Biochemist: A glutamate stands out on one strand of this site, with leucines in the loops nearby. The target is a PilZ domain-containing protein from Rhizobiaceae: MEQPDRRRQPRLRALKAGRAILPGGHSTFDCMIRNLSPLGAKVSFESTADIPPQFRLRLEDGTTHDCAVKWRSPREIGVEFLDALAS

The starting binder is this nanobody: QVQLVESGGALVQPGGSLRLSCAASGFTVSGLLSRWYRQAPGKEREWVAGMSSDGDLTSYEDSVKGRFTISRDDARNTVYLQMNSLKPEDTAVYYCNVYYGRHYWGQGTQVTVSS

Folding the sequences together gives this model.
Amino acid sequence: MEQPDRRRQPRLRALKAGRAILPGGHSTFDCMIRNLSPLGAKVSFESTADIPPQFRLRLEDGTTHDCAVKWRSPREIGVEFLDALAS
Amino acid sequence: QVQLVESGGALVQPGGSLRLSCAASGFTVSGLLSRWYRQAPGKEREWVAGMSSDGDLTSYEDSVKGRFTISRDDARNTVYLQMNSLKPEDTAVYYCNVYYGRHYWGQGTQVTVSS
Repeated sequence: MEQPDRRRQPRLRALKAGRAILPGGHSTFDCMIRNLSPLGAKVSFESTADIPPQFRLRLEDGTTHDCAVKWRSPREIGVEFLDALAS
Repeated sequence: QVQLVESGGALVQPGGSLRLSCAASGFTVSGLLSRWYRQAPGKEREWVAGMSSDGDLTSYEDSVKGRFTISRDDARNTVYLQMNSLKPEDTAVYYCNVYYGRHYWGQGTQVTVSS
């Protein structure tokens, strides 16, 4: 009776709060992180217009990633993590 | 068999330059995220540089920015790390890393910067 893992799991698939830190460190944007994986994530913003092609992402647990934008829509950015991944 | 092999490490004087190579066999590095790490004796392995899967974007640890450059030659299936203005604190074993279903690592290549 055990279901396959087709649904979002609370730790892995729940929305996580985060903050995008732009180059230079002077500008930050609140965001929500979805589909977190060892290679990247989908990141939701109120608007993606001011998010540069690279930025640092800080998660609530203190984990940070150097992100490269792979694709962009008005409210979402798909990123790859260029630096070390959190385990 | 899937393998990464680093080469190019040497003993060099401060201010010198080296180019490290990471040759891949058993899979293609084009289209994969590539990274370089280093580990000095008694220290944890630390990230040095990364390159996006399409090769367009790169990122560097603060202490190497402006001195190190990651790049890739798809025809040779090889990832590079050009290291300029080397300092004694750059002394370490350098490892390349690629994720292809899991993390793959090379054996490392020793870089020693000493006068």

Structural biologist: That glutamate is target E80. Nothing here is measured: the structures and all effects on binding are a model's predictions. Numbering runs sequentially along each chain, without an antibody scheme.

Biochemist: Call the best design so far the parent. How does binder variant T58->D/S59->G/Y99->M compare?

Structural biologist: In CDR2, T58 makes a backbone hydrogen bond to target Q54, and S59 bonds to target D66; in CDR3, Y99 touches target L39. The calculation disfavors the variant. No reliable pose emerges, and no single swap can be blamed.

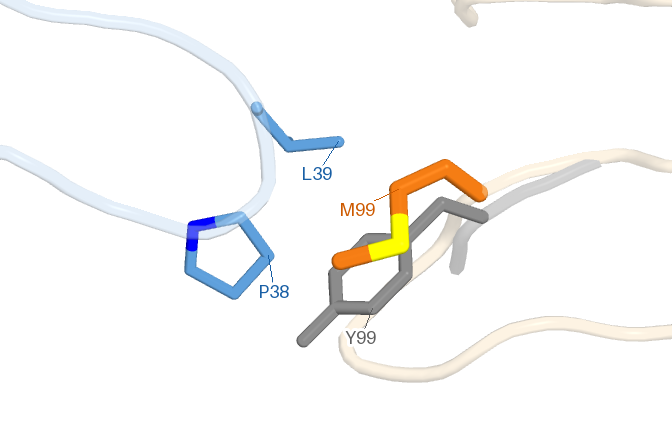
Y99->M overlaid on the parent's pose near target P38 and L39, with the old side chain gray, the new orange and the target blue. In every panel, a dashed line is a polar contact in that particular model; only those that persist from model to model count as bonds in the text.

Biochemist: What about S59->I?

Structural biologist: Besides its hydrogen bond, S59 rests against target D66 and L82. The predicted effect is negative. The pose is uncertain, possibly because isoleucine offers the aspartate no hydroxyl.

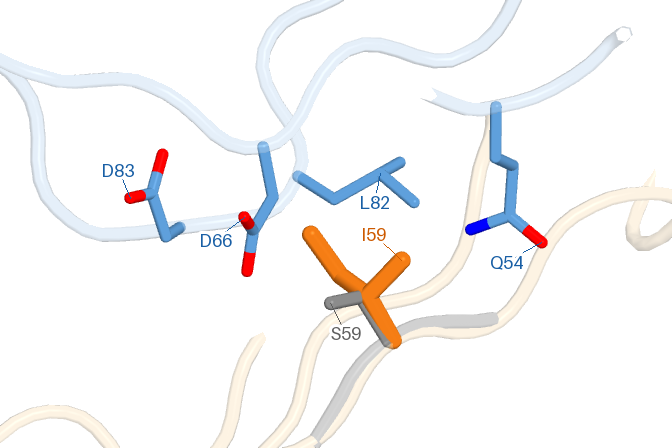
S59->I overlaid on the parent's pose near target D66 and L82.

Biochemist: And N97->V?

Structural biologist: N97, in CDR3, has no lasting target contact. The swap is favored and enters the parent. Valine has none either, but binder R35 gains a hydrogen bond to the target's A84 backbone, suggesting an indirect effect.

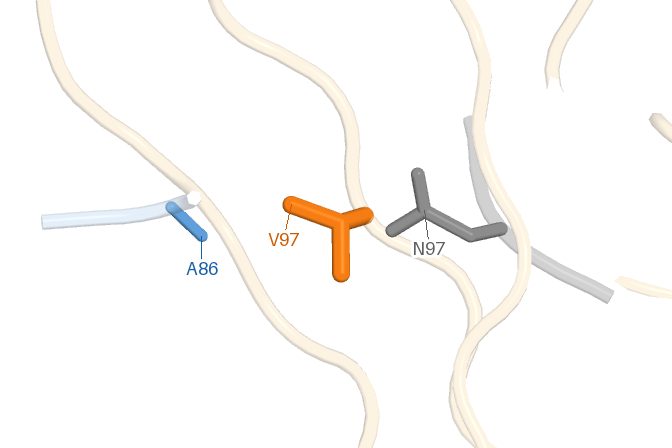
N97->V with target A86.

Biochemist: What does S53->W do?

Structural biologist: S53, in CDR2, hydrogen-bonds to target E80 through both backbone and side chain. The predicted effect is strongly negative, with no dependable pose. The indole probably cannot fit where serine meets the carboxylate.

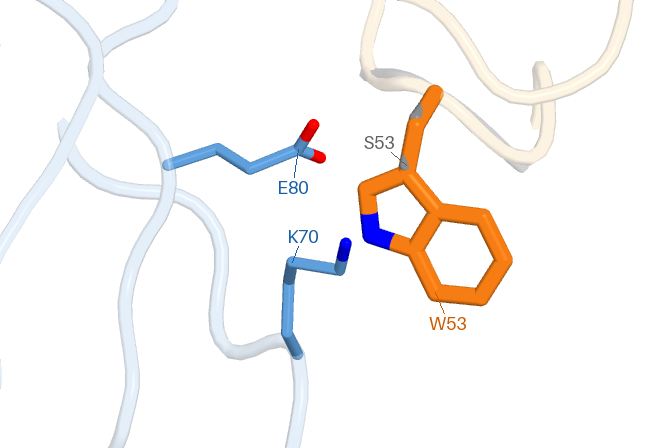
S53->W overlaid on the parent's pose near target K70 and E80.

Biochemist: And S53->N/G101->Y/H103->W?

Structural biologist: S53 holds target E80; in CDR3, G101 lacks a steady partner and H103 touches target A86. This is heavily disfavored, and the pose is unresolved. Disturbing the E80 bonds is plausible, but all three swaps add bulk.

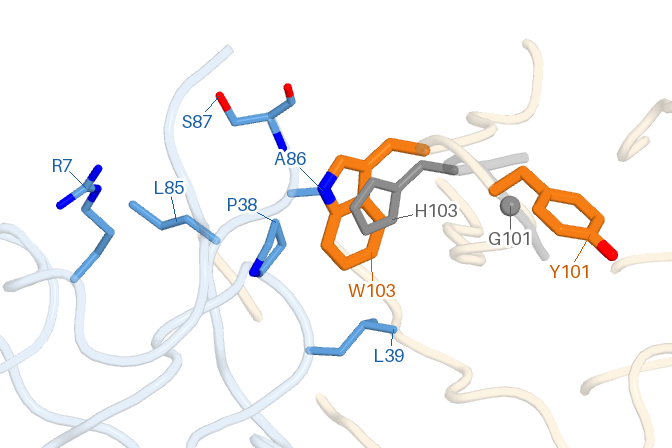
G101->Y/H103->W near target L39, L85 and A86.

Biochemist: What happens with R35->G?

Structural biologist: R35, in CDR1, lies against target A84 and bonds to its backbone. The calculation strongly disfavors the swap and finds no convincing placement. Presumably the binder misses arginine's reach and hydrogen-bond donors.

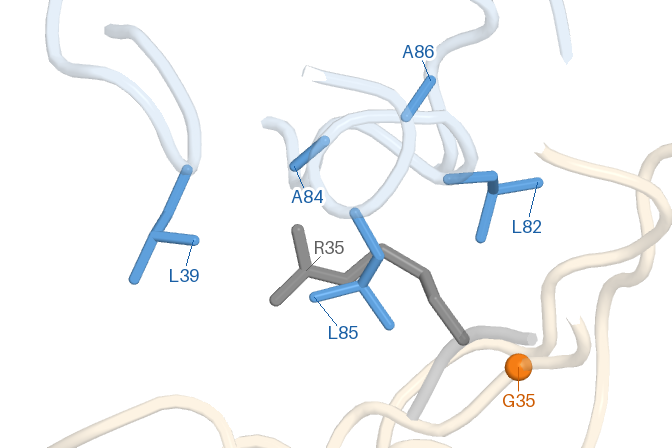
R35->G near target L82, A84 and L85.

Biochemist: How about S53->H/S59->N?

Structural biologist: These serines bond to target E80 and D66, respectively. The predicted effect is large and negative. No pose is trustworthy; both acids may prefer a small hydroxyl partner, though this variant cannot separate them.

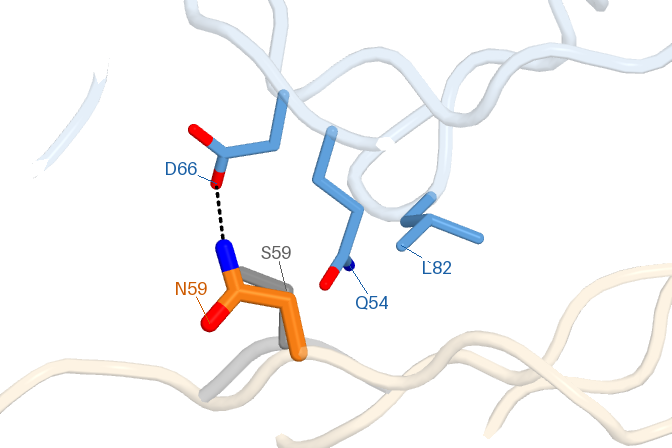
S59->N near target Q54, D66 and L82.

Biochemist: And L57->Y?

Structural biologist: L57, in CDR2, sits on target P53 and A68. The calculation favors tyrosine, which is carried forward. It keeps both contacts and adds target Q54, probably because a flat ring covers more surface. Binder K65 also comes near target R56, a like-charge pairing unlikely to help.

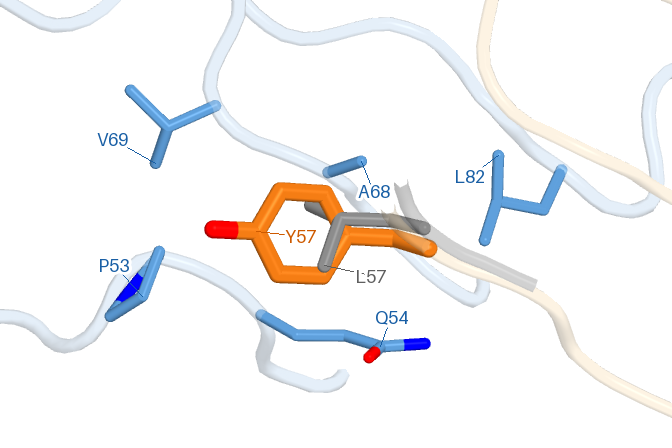
L57->Y near target P53, Q54 and A68.

Biochemist: What of Y57->Q?

Structural biologist: Y57 spans target P53, Q54 and A68. The predicted effect is negative. Glutamine keeps P53 and A68 but loses Q54, consistent with this patch preferring a ring.

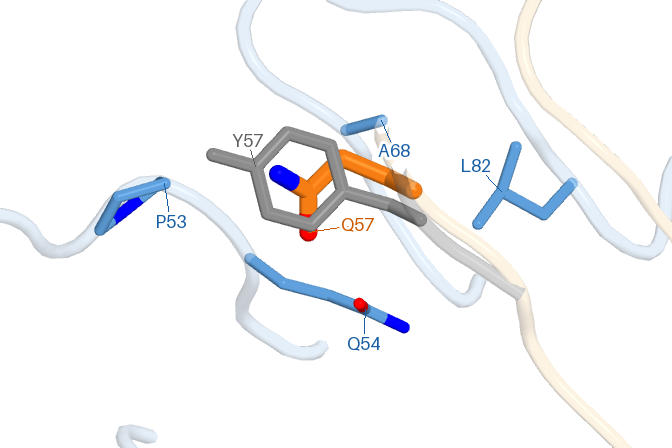
Y57->Q near target P53, Q54 and A68.

Biochemist: And S59->N by itself?

Structural biologist: S59 bonds to target D66 and nestles against L82. The swap is disfavored by the calculation. Asparagine only grazes target Q54, D66 and L82, and the hydrogen bond disappears, as does the like-charge pairing. Polarity alone seems insufficient without serine's geometry.

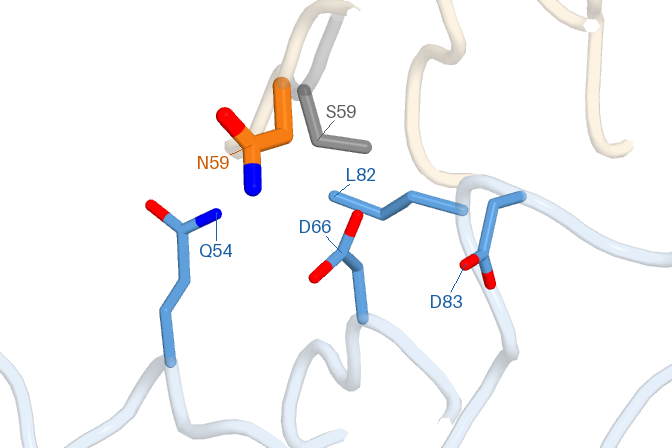
S59->N near target Q54, D66, L82 and D83.

Biochemist: How does R35->W fare?

Structural biologist: Arginine touches target A84 and bonds to its backbone. The predicted effect is negative. Tryptophan instead meets target L39 and bonds to the L82 backbone, while binder L33 shifts from target L82 to L39 and E80. A rigid ring with one donor may suit this loop less well.

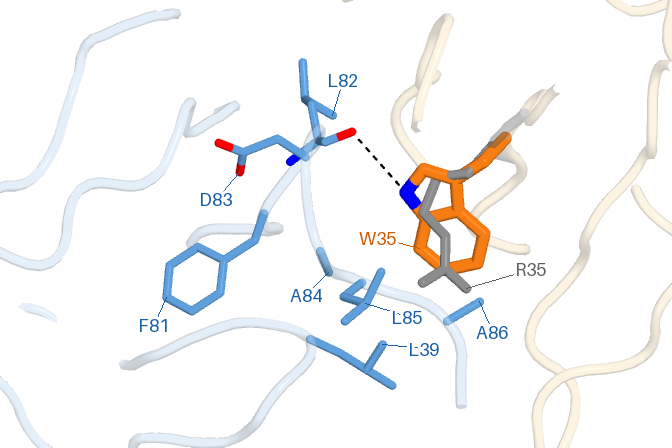
R35->W near target L39, L82 and A84.

Biochemist: And S52->A/T58->K?

Structural biologist: In CDR2, S52 brushes target A68, E80 and L82, and T58 has its backbone bond to target Q54. The calculation disfavors the pair. Those contacts all persist, so they don't explain the result.

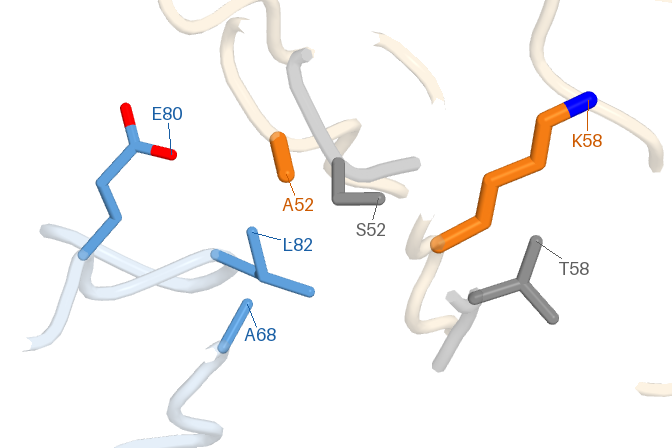
S52->A/T58->K with target A68, E80 and L82.

Biochemist: What about H103->V?

Structural biologist: H103 leans on target A86. The predicted effect is negative. Valine only skims target L85. Binder R35 trades target A84 for bonds to the F81 and D83 backbone and contact with L85, while binder L33 loses target L82. The lost packing may outweigh the gains.

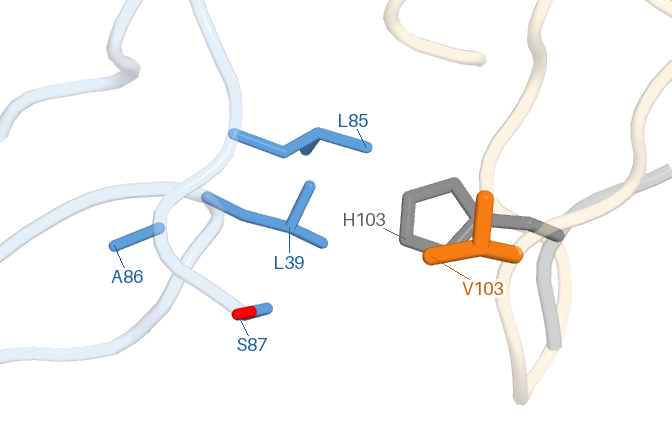
H103->V near target L85 and A86.

Biochemist: And L33->R/S59->Y/Y99->W?

Structural biologist: L33, in CDR1, touches target L82, S59 bonds to target D66, and Y99 meets target L39. The variant is strongly disfavored, with no settled pose. Three larger side chains may crowd the interface, one bringing charge to a leucine surface.

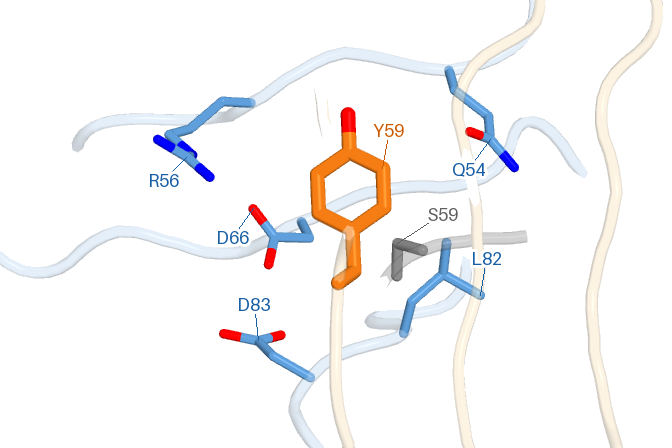
S59->Y near target Q54, D66 and L82.

Biochemist: What about L33->V/Y57->F/Y99->H?

Structural biologist: L33 and Y99 meet target L82 and L39, while Y57 covers target P53, Q54 and A68. The predicted effect is positive, making this the parent. The new residues keep those contacts, so the hydroxyl at 57 looks dispensable, and V33 adds target E80. Binder R35 again moves from target A84 to F81, D83 and L85, and binder Y37 loses its bond to the A84 backbone. No single swap can take the credit.

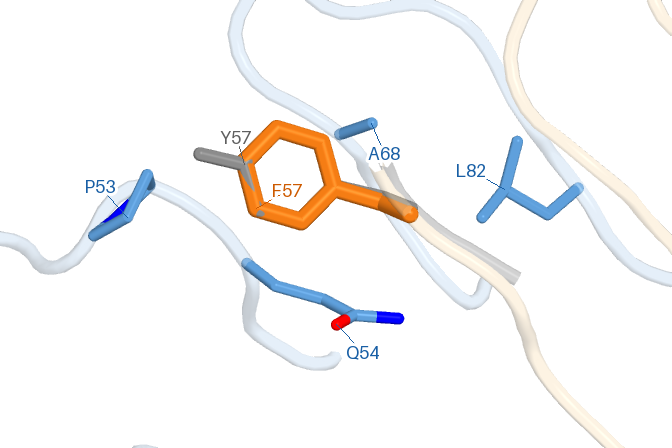
Y57->F near target P53, Q54 and A68.

Biochemist: And T58->S/H103->V?

Structural biologist: T58 has its backbone bond to target Q54, and H103 now rests on target L85. The calculation favors the pair, and both are kept. Both contacts persist, leaving the gain unexplained. H103->V alone is disfavored in an earlier parent, so either S58 or the changed surroundings may matter.

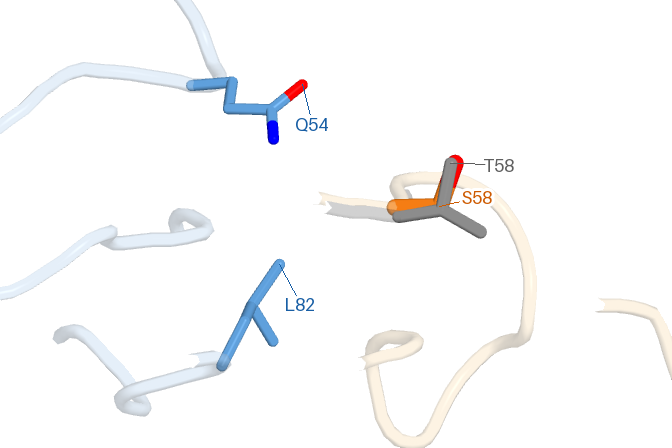
T58->S near target Q54 and L82.

Biochemist: Which design comes out best overall?

Structural biologist: That one, which the calculation favors far above the start. It carries L33->V/L57->F/T58->S/N97->V/Y99->H/H103->V and has a confidently predicted interface: QVQLVESGGALVQPGGSLRLSCAASGFTVSGLVSRWYRQAPGKEREWVAGMSSDGDFSSYEDSVKGRFTISRDDARNTVYLQMNSLKPEDTAVYYCVVHYGRVYWGQGTQVTVSS

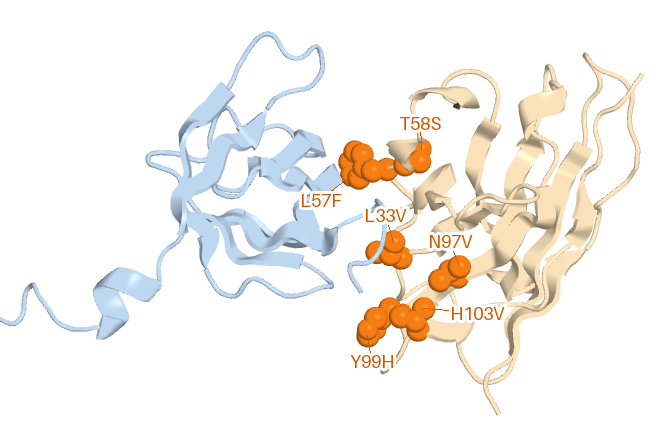
The final complex, with the target pale blue, the binder pale orange and the changed side chains as orange spheres.

Biochemist: So what does this target want from a binder?

Structural biologist: The predictions favor serines at binder 53 and 59, hydrogen-bonded to target E80 and D66, and an aromatic ring at 57 over target P53, Q54 and A68. They favor arginine at 35, which joins the unvaried framework residues Y37 and W47 in bonding to the target backbone from F81 to L85.

Around that core, the favored binder has modestly sized side chains: V33 on target E80 and L82, H99 on L39 and L85, and V103 on L85, with S58 making a backbone bond to Q54. These are supported only in combination, whereas V97 is favored on its own. The predictions argue against enlarging serine 53 or 59, putting glutamine at 57, or replacing R35 with glycine or tryptophan.